Scientist: The target is a rhodanese-related sulfurtransferase from Actinomycetospora: MYQEMSVHELAEGLERRDVVLLDVRDADHFAAGHIPGSLPVRLPDLPGRLRDPEDELWVRLFGARRPVLIRVGVVGDAERSIDAAAILGEVGVESYVVAGGTRAWSAAGRPLNRRW

The starting design is an 89-residue minibinder: MSYKVKSVFIFIFRNKKGEIKYYIAFKTEEGYMLVLEAKKLSENTLEAIDKETGIRATLSKLKKIPEPPKDEKNIVVKVDTPLIVEPLN

In silico complex, binder last:
Amino acid sequence: MYQEMSVHELAEGLERRDVVLLDVRDADHFAAGHIPGSLPVRLPDLPGRLRDPEDELWVRLFGARRPVLIRVGVVGDAERSIDAAAILGEVGVESYVVAGGTRAWSAAGRPLNRRW
Amino acid sequence: MSYKVKSVFIFIFRNKKGEIKYYIAFKTEEGYMLVLEAKKLSENTLEAIDKETGIRATLSKLKKIPEPPKDEKNIVVKVDTPLIVEPLN
């Protein structure tokens, strides 16, 4: 089972900087078009990156020294997003699959960025 | 700030020098998560003192704190032991 977040909720969270968004698609898909502000993390790399305190993802998720509300969003295809949510749950991070992914984001009239 | 702690985790990392590093991570019922660098005071006690947040977080009376095997780098363990969180001042 997994939680979902709409693209509207995602846009608000990115604007307020209280969402970290992971894009778990392959690098080619990310480069071709990704939601602005998303961090590219290949699914096979995710477990190791979540367990390395020198990794920029780890610092982004766990490096704050005060309690802050940070939600983690995940975009990818449905299966990869659900797998990523499970991996995040293993380290205590609750996450939200972005409903409809980049397609829903674009359909709502929002721009995509290209390249890294 | 008052925390209603929902769950507590210990992160245990082996760095490149082979040193074992400990973190106490806790989640509140509201969904906040805080991860604090900790020290192992004994085989049963971890303590994190964080001056920026102004708190001391303590897990005592743990069962034996695990160490990762030399060829494994990192462990995450959920613990049932109550976390004691108190202000430094």
């Amino acid at each position: 089972m997994y939680q979902e977040m709409s693209v509207h909720e995602l846009a608000e969270g990115l604007e307020r900087r209280d969402v970290v968004l992971l894009d778990v698609r392959d690098a080619d898909h990310f480069a071709a078009g990704h939601i602005p502000g998303s961090l590219p993390v290949r699914l096979p790399d995710l477990p190791g990156r979540l367990r390395d305190p020198e990794d920029e993802l780890w610092v982004r998720l766990f490096g704050a020294r005060r309690p802050v509300l940070i939600r983690v969003g995940v975009v990818g295809d449905a299966e990869r997003s659900i797998d990523a949510a499970a991996i995040l749950g293993e380290v205590g991070v609750e996450s939200y699959v972005v409903a409809g992914g980049t397609r829903a984001w674009s359909a709502a009239g929002r721009p995509l960025n290209r390249r890294w | 700030m008052s925390y209603k702690v929902k769950s507590v985790f210990i992160f245990i990392f082996r760095n490149k020098k082979g040193e074992i590093k400990y973190y106490i991570a806790f989640k509140t019922e509201e969904g906040y998560m805080l991860v604090l660098e900790a020290k192992k005071l004994s085989e049963n006690t971890l303590e994190a003192i964080d001056k920026e947040t102004g708190i001391r977080a303590t897990l005592s009376k743990l069962k034996k704190i695990p160490e990762p095997p030399k060829d494994e780098k990192n462990i995450v363990v959920k613990v049932d032991t109550p976390l004691i969180v108190e202000p430094l001042n």

Where do they meet?

Colleague: The binder's strands cover a hydrophobic patch around the target's Pro53, Trp58 and Phe62, and reach its Val91 and Gly92. Binder loops meet the target's loop from Arg65 to Leu69. All structures and binding changes here are computed predictions, not measurements.

Scientist: What happens with K6R and V76T in the binder?

Colleague: Predicted binding is about the same, so the start remains the running best. Arginine preserves the salt bridge to the target's Glu94, and threonine, shaped like valine, still touches its Val91.

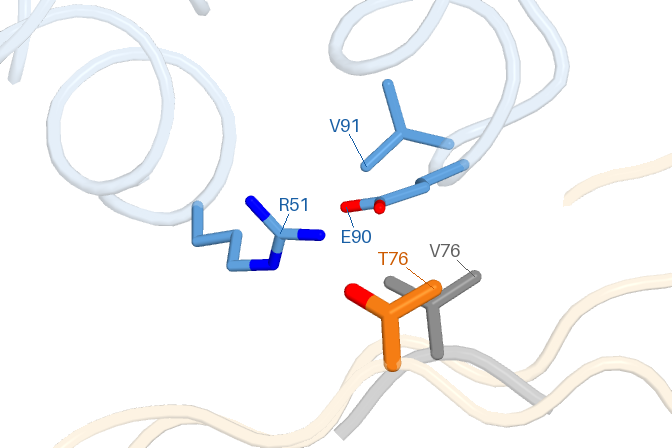
V76T near target Arg51, Glu90 and Val91, with the old side chain gray, the new one orange and target residues blue. Each close-up shows one of several predicted models, with close polar atoms joined by dashes; only those that persist from model to model count as bonds in the text.

Scientist: What about F9Y, Y23Q and V35I?

Colleague: That variant is a poorer predicted binder and is dropped. In the running best, Phe9 lies against target Gly92, Tyr23 against target Pro53 and Trp58, and Val35 against target Trp58 and Phe62. Losing a ring beside the tryptophan may matter, but the variant cannot be placed reliably.

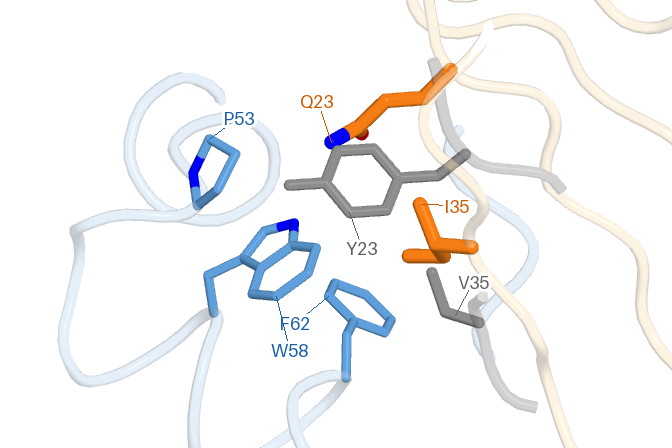
V35I and Y23Q beside target Pro53, Trp58 and Phe62.

Scientist: And T53V alone?

Colleague: It is expected to help, and joins the running best. Threonine in this binder loop touches the target's Arg65 and Arg66, while valine touches just Arg65. A methyl in place of the hydroxyl may suit arginine's hydrocarbon stem. The binder's Met33 also gains a backbone hydrogen bond with target Val68, though some packing is lost elsewhere.

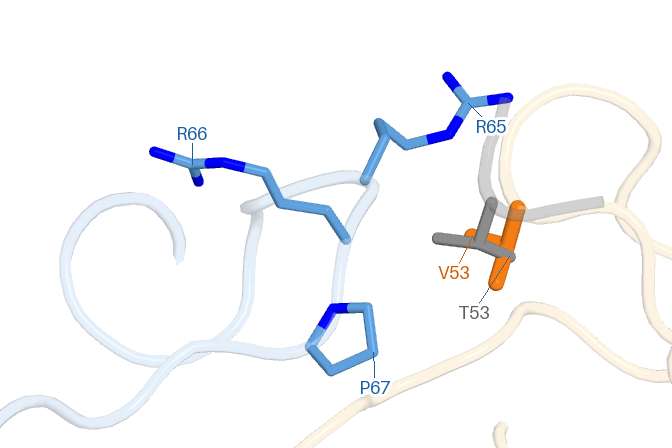
T53V with target Arg65, Arg66 and Pro67.

Scientist: How do F9L, L34F and E52S fare?

Colleague: Predicted binding is much weaker, so none stays. Beforehand, Phe9 meets target Val91 and Gly92, Leu34 meets target Arg66 and Pro67, and Glu52 forms a salt bridge with target Arg65. Serine cannot supply that charge, but the new arrangement is uncertain, and any of the replacements could be responsible.

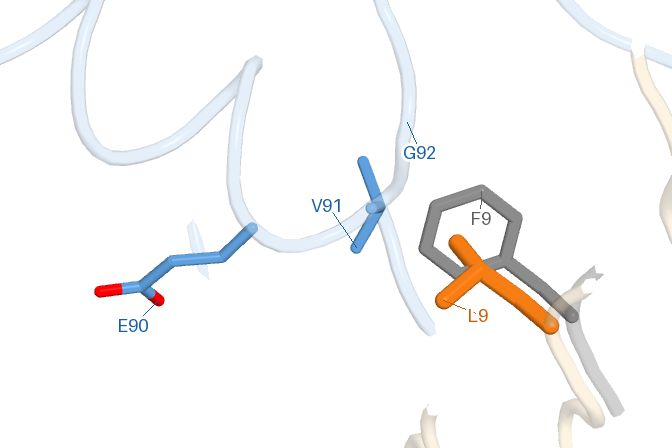
F9L near target Glu90, Val91 and Gly92.

Scientist: What do Y3K, Y23E and L34D do?

Colleague: They are predicted to diminish binding sharply and are discarded. The old side chains rest against the target's Pro53, Trp58, Arg66 and Pro67. No dependable complex emerges, but putting charges on these largely nonpolar contacts is plausibly costly.

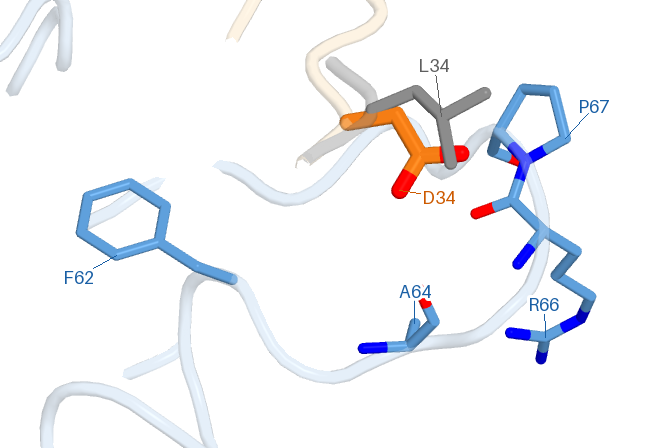
L34D, with the variant laid onto the earlier design's pose, near target Phe62, Ala64, Arg66 and Pro67.

Scientist: And F11M, G31A and V76A?

Colleague: These are expected to hurt, so the running best stands. There, Phe11 covers target Trp58 and Phe62, Gly31 grazes target Val68 and Leu69, and Val76 meets target Arg51 and Val91. Removing a ring and shortening valine may thin the packing, although the new contacts are unresolved.

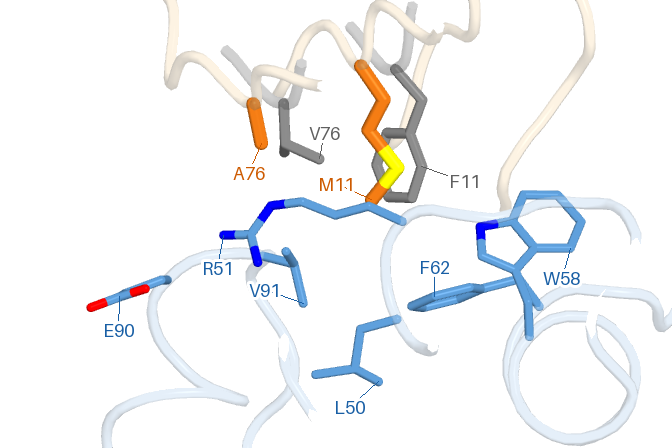
F11M and V76A among target Leu50, Arg51, Trp58, Phe62, Glu90 and Val91.

Scientist: What about F13S by itself?

Colleague: It gives a far poorer predicted binder and is set aside. Phe13 leans on the target's Pro53, and with serine the binder has no clear placement. In this design, the ring seems to support either that contact or its own strand.

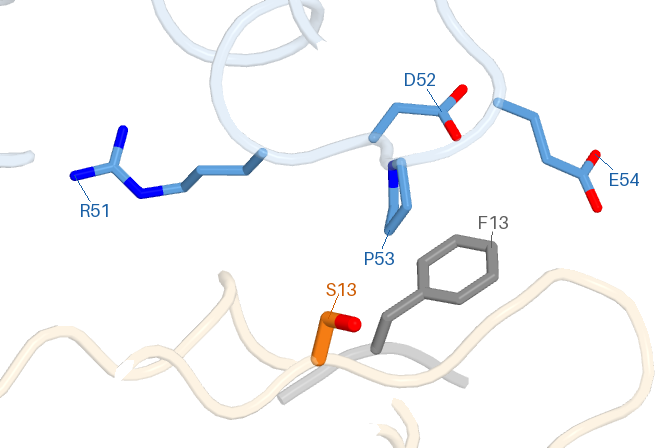
F13S beside target Arg51, Asp52, Pro53 and Glu54.

Scientist: Suppose E52M, V53T and N74Y come together?

Colleague: Predicted binding is far weaker, and they are left out. The binder's Glu52 and Val53 engage target Arg65, while its Asn74 hydrogen-bonds to the backbone of target Arg51. The variant removes a charge, undoes the favorable valine and enlarges a small polar residue. Without a trustworthy structure, its contacts are unknown.

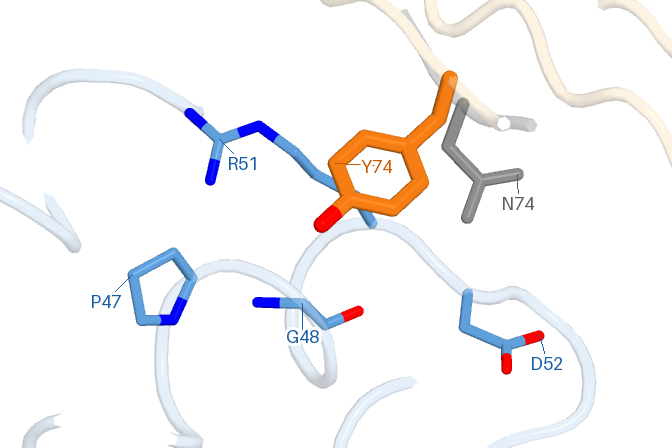
N74Y near target Pro47, Gly48, Arg51 and Asp52.

Scientist: What does P68I do?

Colleague: Predicted binding is essentially unchanged, and proline stays. Neither side chain at this loop position holds a lasting contact with the target. Contacts shift around the binder's Met33, Leu34 and Val35, with no evident net benefit.

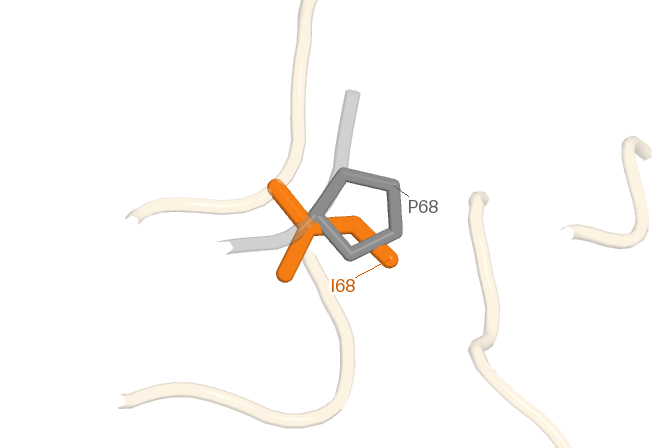
P68I, with no target residue close enough to draw.

Scientist: And Y3L with Y23S?

Colleague: The pair is expected to hurt badly and is not kept. The binder's Tyr3 reaches from a loop to target Pro67, and its Tyr23, on the second strand, covers target Pro53 and Trp58. Serine would probably leave that nonpolar surface bare, though the variant's position is uncertain. Every variant replacing Tyr23 fares worse, but none replaces it alone.

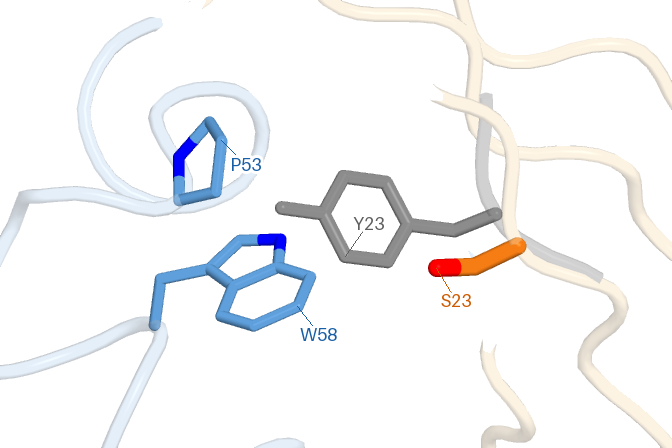
Y23S beside target Pro53 and Trp58.

Scientist: How about F9Y, L41I and D80N?

Colleague: This variant is a better predicted binder and becomes the running best. Phe9 touches target Val91 and Gly92, whereas Tyr9 keeps only Gly92. Binder positions 41 and 80 have no consistent target contact before or after, and the binder's Lys27 loses its salt bridge to target Glu94. The contacts don't explain the gain. Still, tyrosine is tolerated here, which casts suspicion on Y23Q or V35I in the earlier variant containing F9Y.

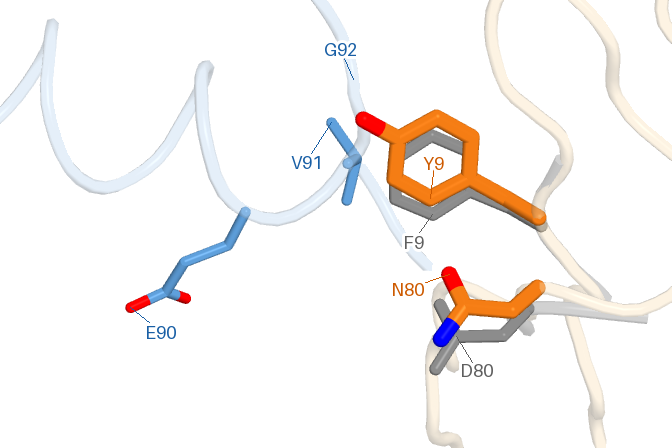
F9Y and D80N, shown with target Glu90, Val91 and Gly92.

Scientist: What comes of F13D, G31F and V35M?

Colleague: Together they are predicted to diminish binding greatly, so the running best is unchanged. Its Phe13 meets target Arg51, Pro53 and Trp58, its Gly31 brushes target Val68 and Leu69, and its Val35 sits against target Trp58 and Phe62. A charge beside the hydrophobic patch, or a longer chain crowding it, could be the trouble, but there is no reliable complex to judge from.

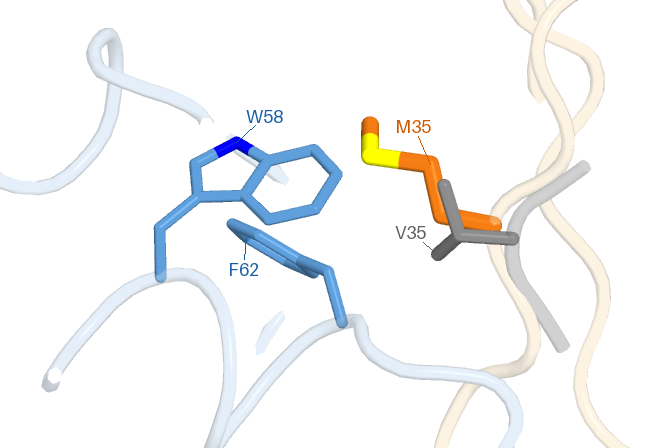
V35M next to target Trp58 and Phe62.

Scientist: And V5G, F13S and A25G?

Colleague: Predicted binding is stronger, and all three carry forward. Ser13 keeps the contact with target Pro53 but gives up those with Arg51 and Trp58. Binder positions 5 and 25 make no persistent target contact in either form. Elsewhere, the binder's Lys27 regains its salt bridge and Met33 returns to target Gly92, while each loses a hydrogen bond. Since F13S alone is so damaging in an earlier design, its effect apparently depends on the surrounding sequence. The glycines might let the binder settle differently, but the contacts don't establish that.

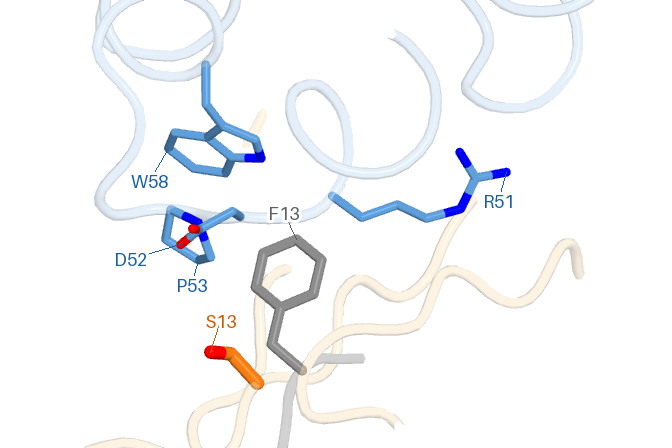
F13S with target Arg51, Asp52, Pro53 and Trp58.

Scientist: What does M33V do on its own?

Colleague: It makes a much poorer predicted binder, so methionine stays. From its loop, Met33 spans the target's Phe62 and Gly92, whereas valine reaches only Phe62. A long, flexible side chain seems to fit this space better than a short, branched one. The Gly92 contact may not be the whole reason, since some earlier designs manage without it.

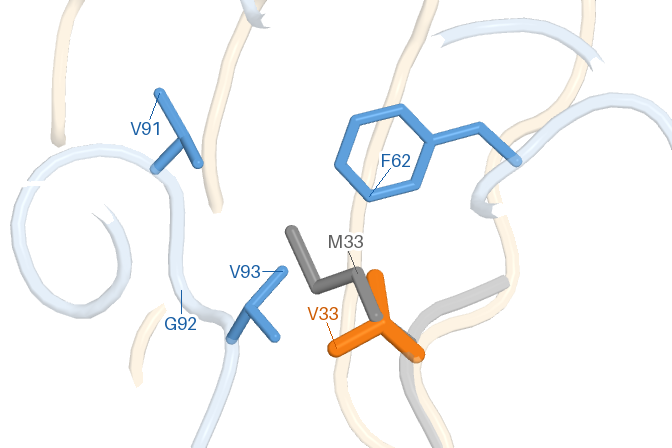
M33V among target Phe62, Val91, Gly92 and Val93.

Scientist: How do E52Q, N74K and V76L turn out?

Colleague: They are expected to hurt considerably and are dropped. Before the replacements, Glu52 touches target Arg65, Asn74 touches target Arg51 and Asp52, and Val76 touches target Arg51 and Val91. Removing a negative charge near one arginine and adding a positive charge near another may be unfavorable, and leucine may be too large. Where this variant sits is unclear.

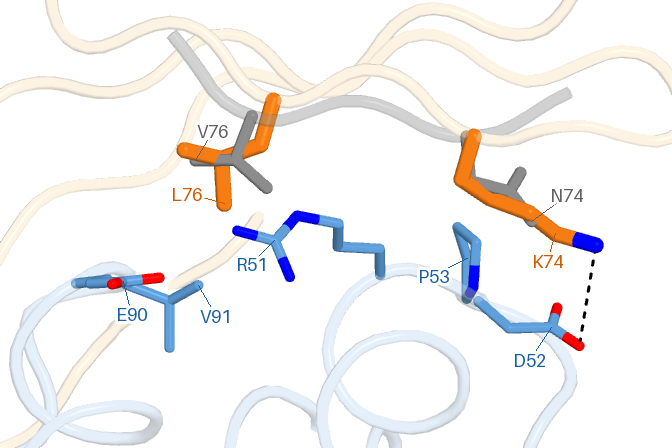
N74K and V76L near target Arg51, Asp52, Pro53, Glu90 and Val91.

Scientist: What about S13F with Y32L?

Colleague: Predicted binding is far weaker, and neither is retained. The restored Phe13 adds target Asp52 and Glu54 to serine's contact with Pro53. Tyr32 lies along target Pro67, Val68 and Leu69, while leucine no longer reaches Leu69. The binder's Phe11 also loses target Trp58. That lost packing may outweigh a salt bridge and a hydrogen bond regained elsewhere, though the two replacements cannot be separated.

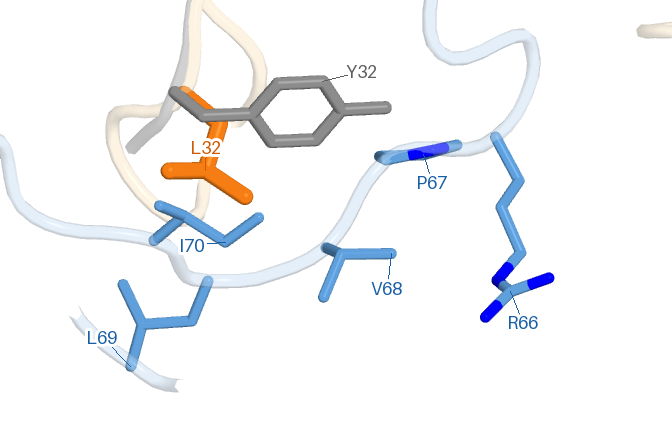
Y32L along target Arg66, Pro67, Val68, Leu69 and Ile70.

Scientist: And G31F with K63E?

Colleague: The pair is predicted to boost binding and enters the running best. Gly31 only skims target Leu69, whereas Phe31 lies against target Arg65, Arg66 and Pro67. The neighboring binder residue Glu30 gains contact with Pro67 and a backbone hydrogen bond with target Val68. The binder's Lys27 trades its salt bridge for a hydrogen bond to the backbone of target Gly92. Position 63 has no regular target contact either way, so the new ring is a plausible explanation, but no variant isolates it.

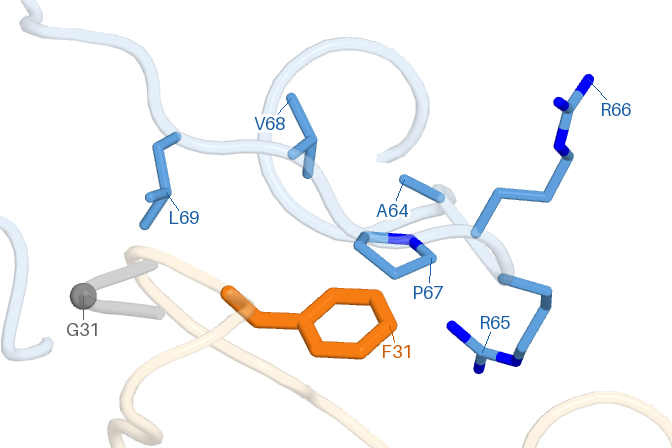
G31F, with the old binder laid onto the new pose, near target Ala64, Arg65, Arg66, Pro67, Val68 and Leu69.

Scientist: Which design comes out best overall?

Colleague: That last variant, a far better predicted binder than the start, with a confidently modelled interface. It carries V5G, F9Y, F13S, A25G, G31F, L41I, T53V, K63E and D80N.

Its sequence is: MSYKGKSVYIFISRNKKGEIKYYIGFKTEEFYMLVLEAKKISENTLEAIDKEVGIRATLSKLEKIPEPPKDEKNIVVKVNTPLIVEPLN

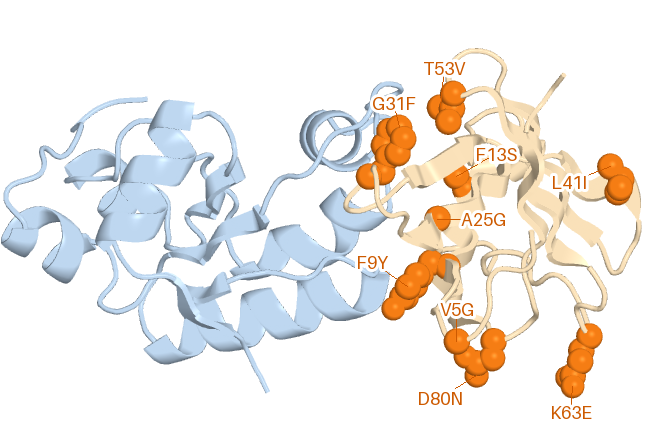
The whole final complex, with the target pale blue, the binder pale orange and side chains that differ from the start as orange spheres.

Scientist: So what does this target want from a binder?

Colleague: The predictions favor nonpolar cover for the target's Pro53, Trp58 and Phe62, supplied by rings at binder positions 11 and 23, valine at 35 and a long methionine at 33. The binder's aromatic Tyr9 and compact Val76 extend that cover around target Val91, with the small, polar Asn74 beside target Arg51.

Along the target loop that includes Arg65 and Val68, they favor rings at binder positions 31 and 32, backbone hydrogen bonds to Val68, and valine at 53 against Arg65, with the binder's acidic Asp50 and Glu52 nearby. The support for Val53 and Met33 is the most direct, because it comes from single replacements.

They disfavor shortening Met33 to valine and, less certainly, putting charged or small polar residues in place of Tyr23, enlarging positions 35 or 74, or removing the acid at 52. Position 13 depends on context: serine is favored only in the company of other replacements.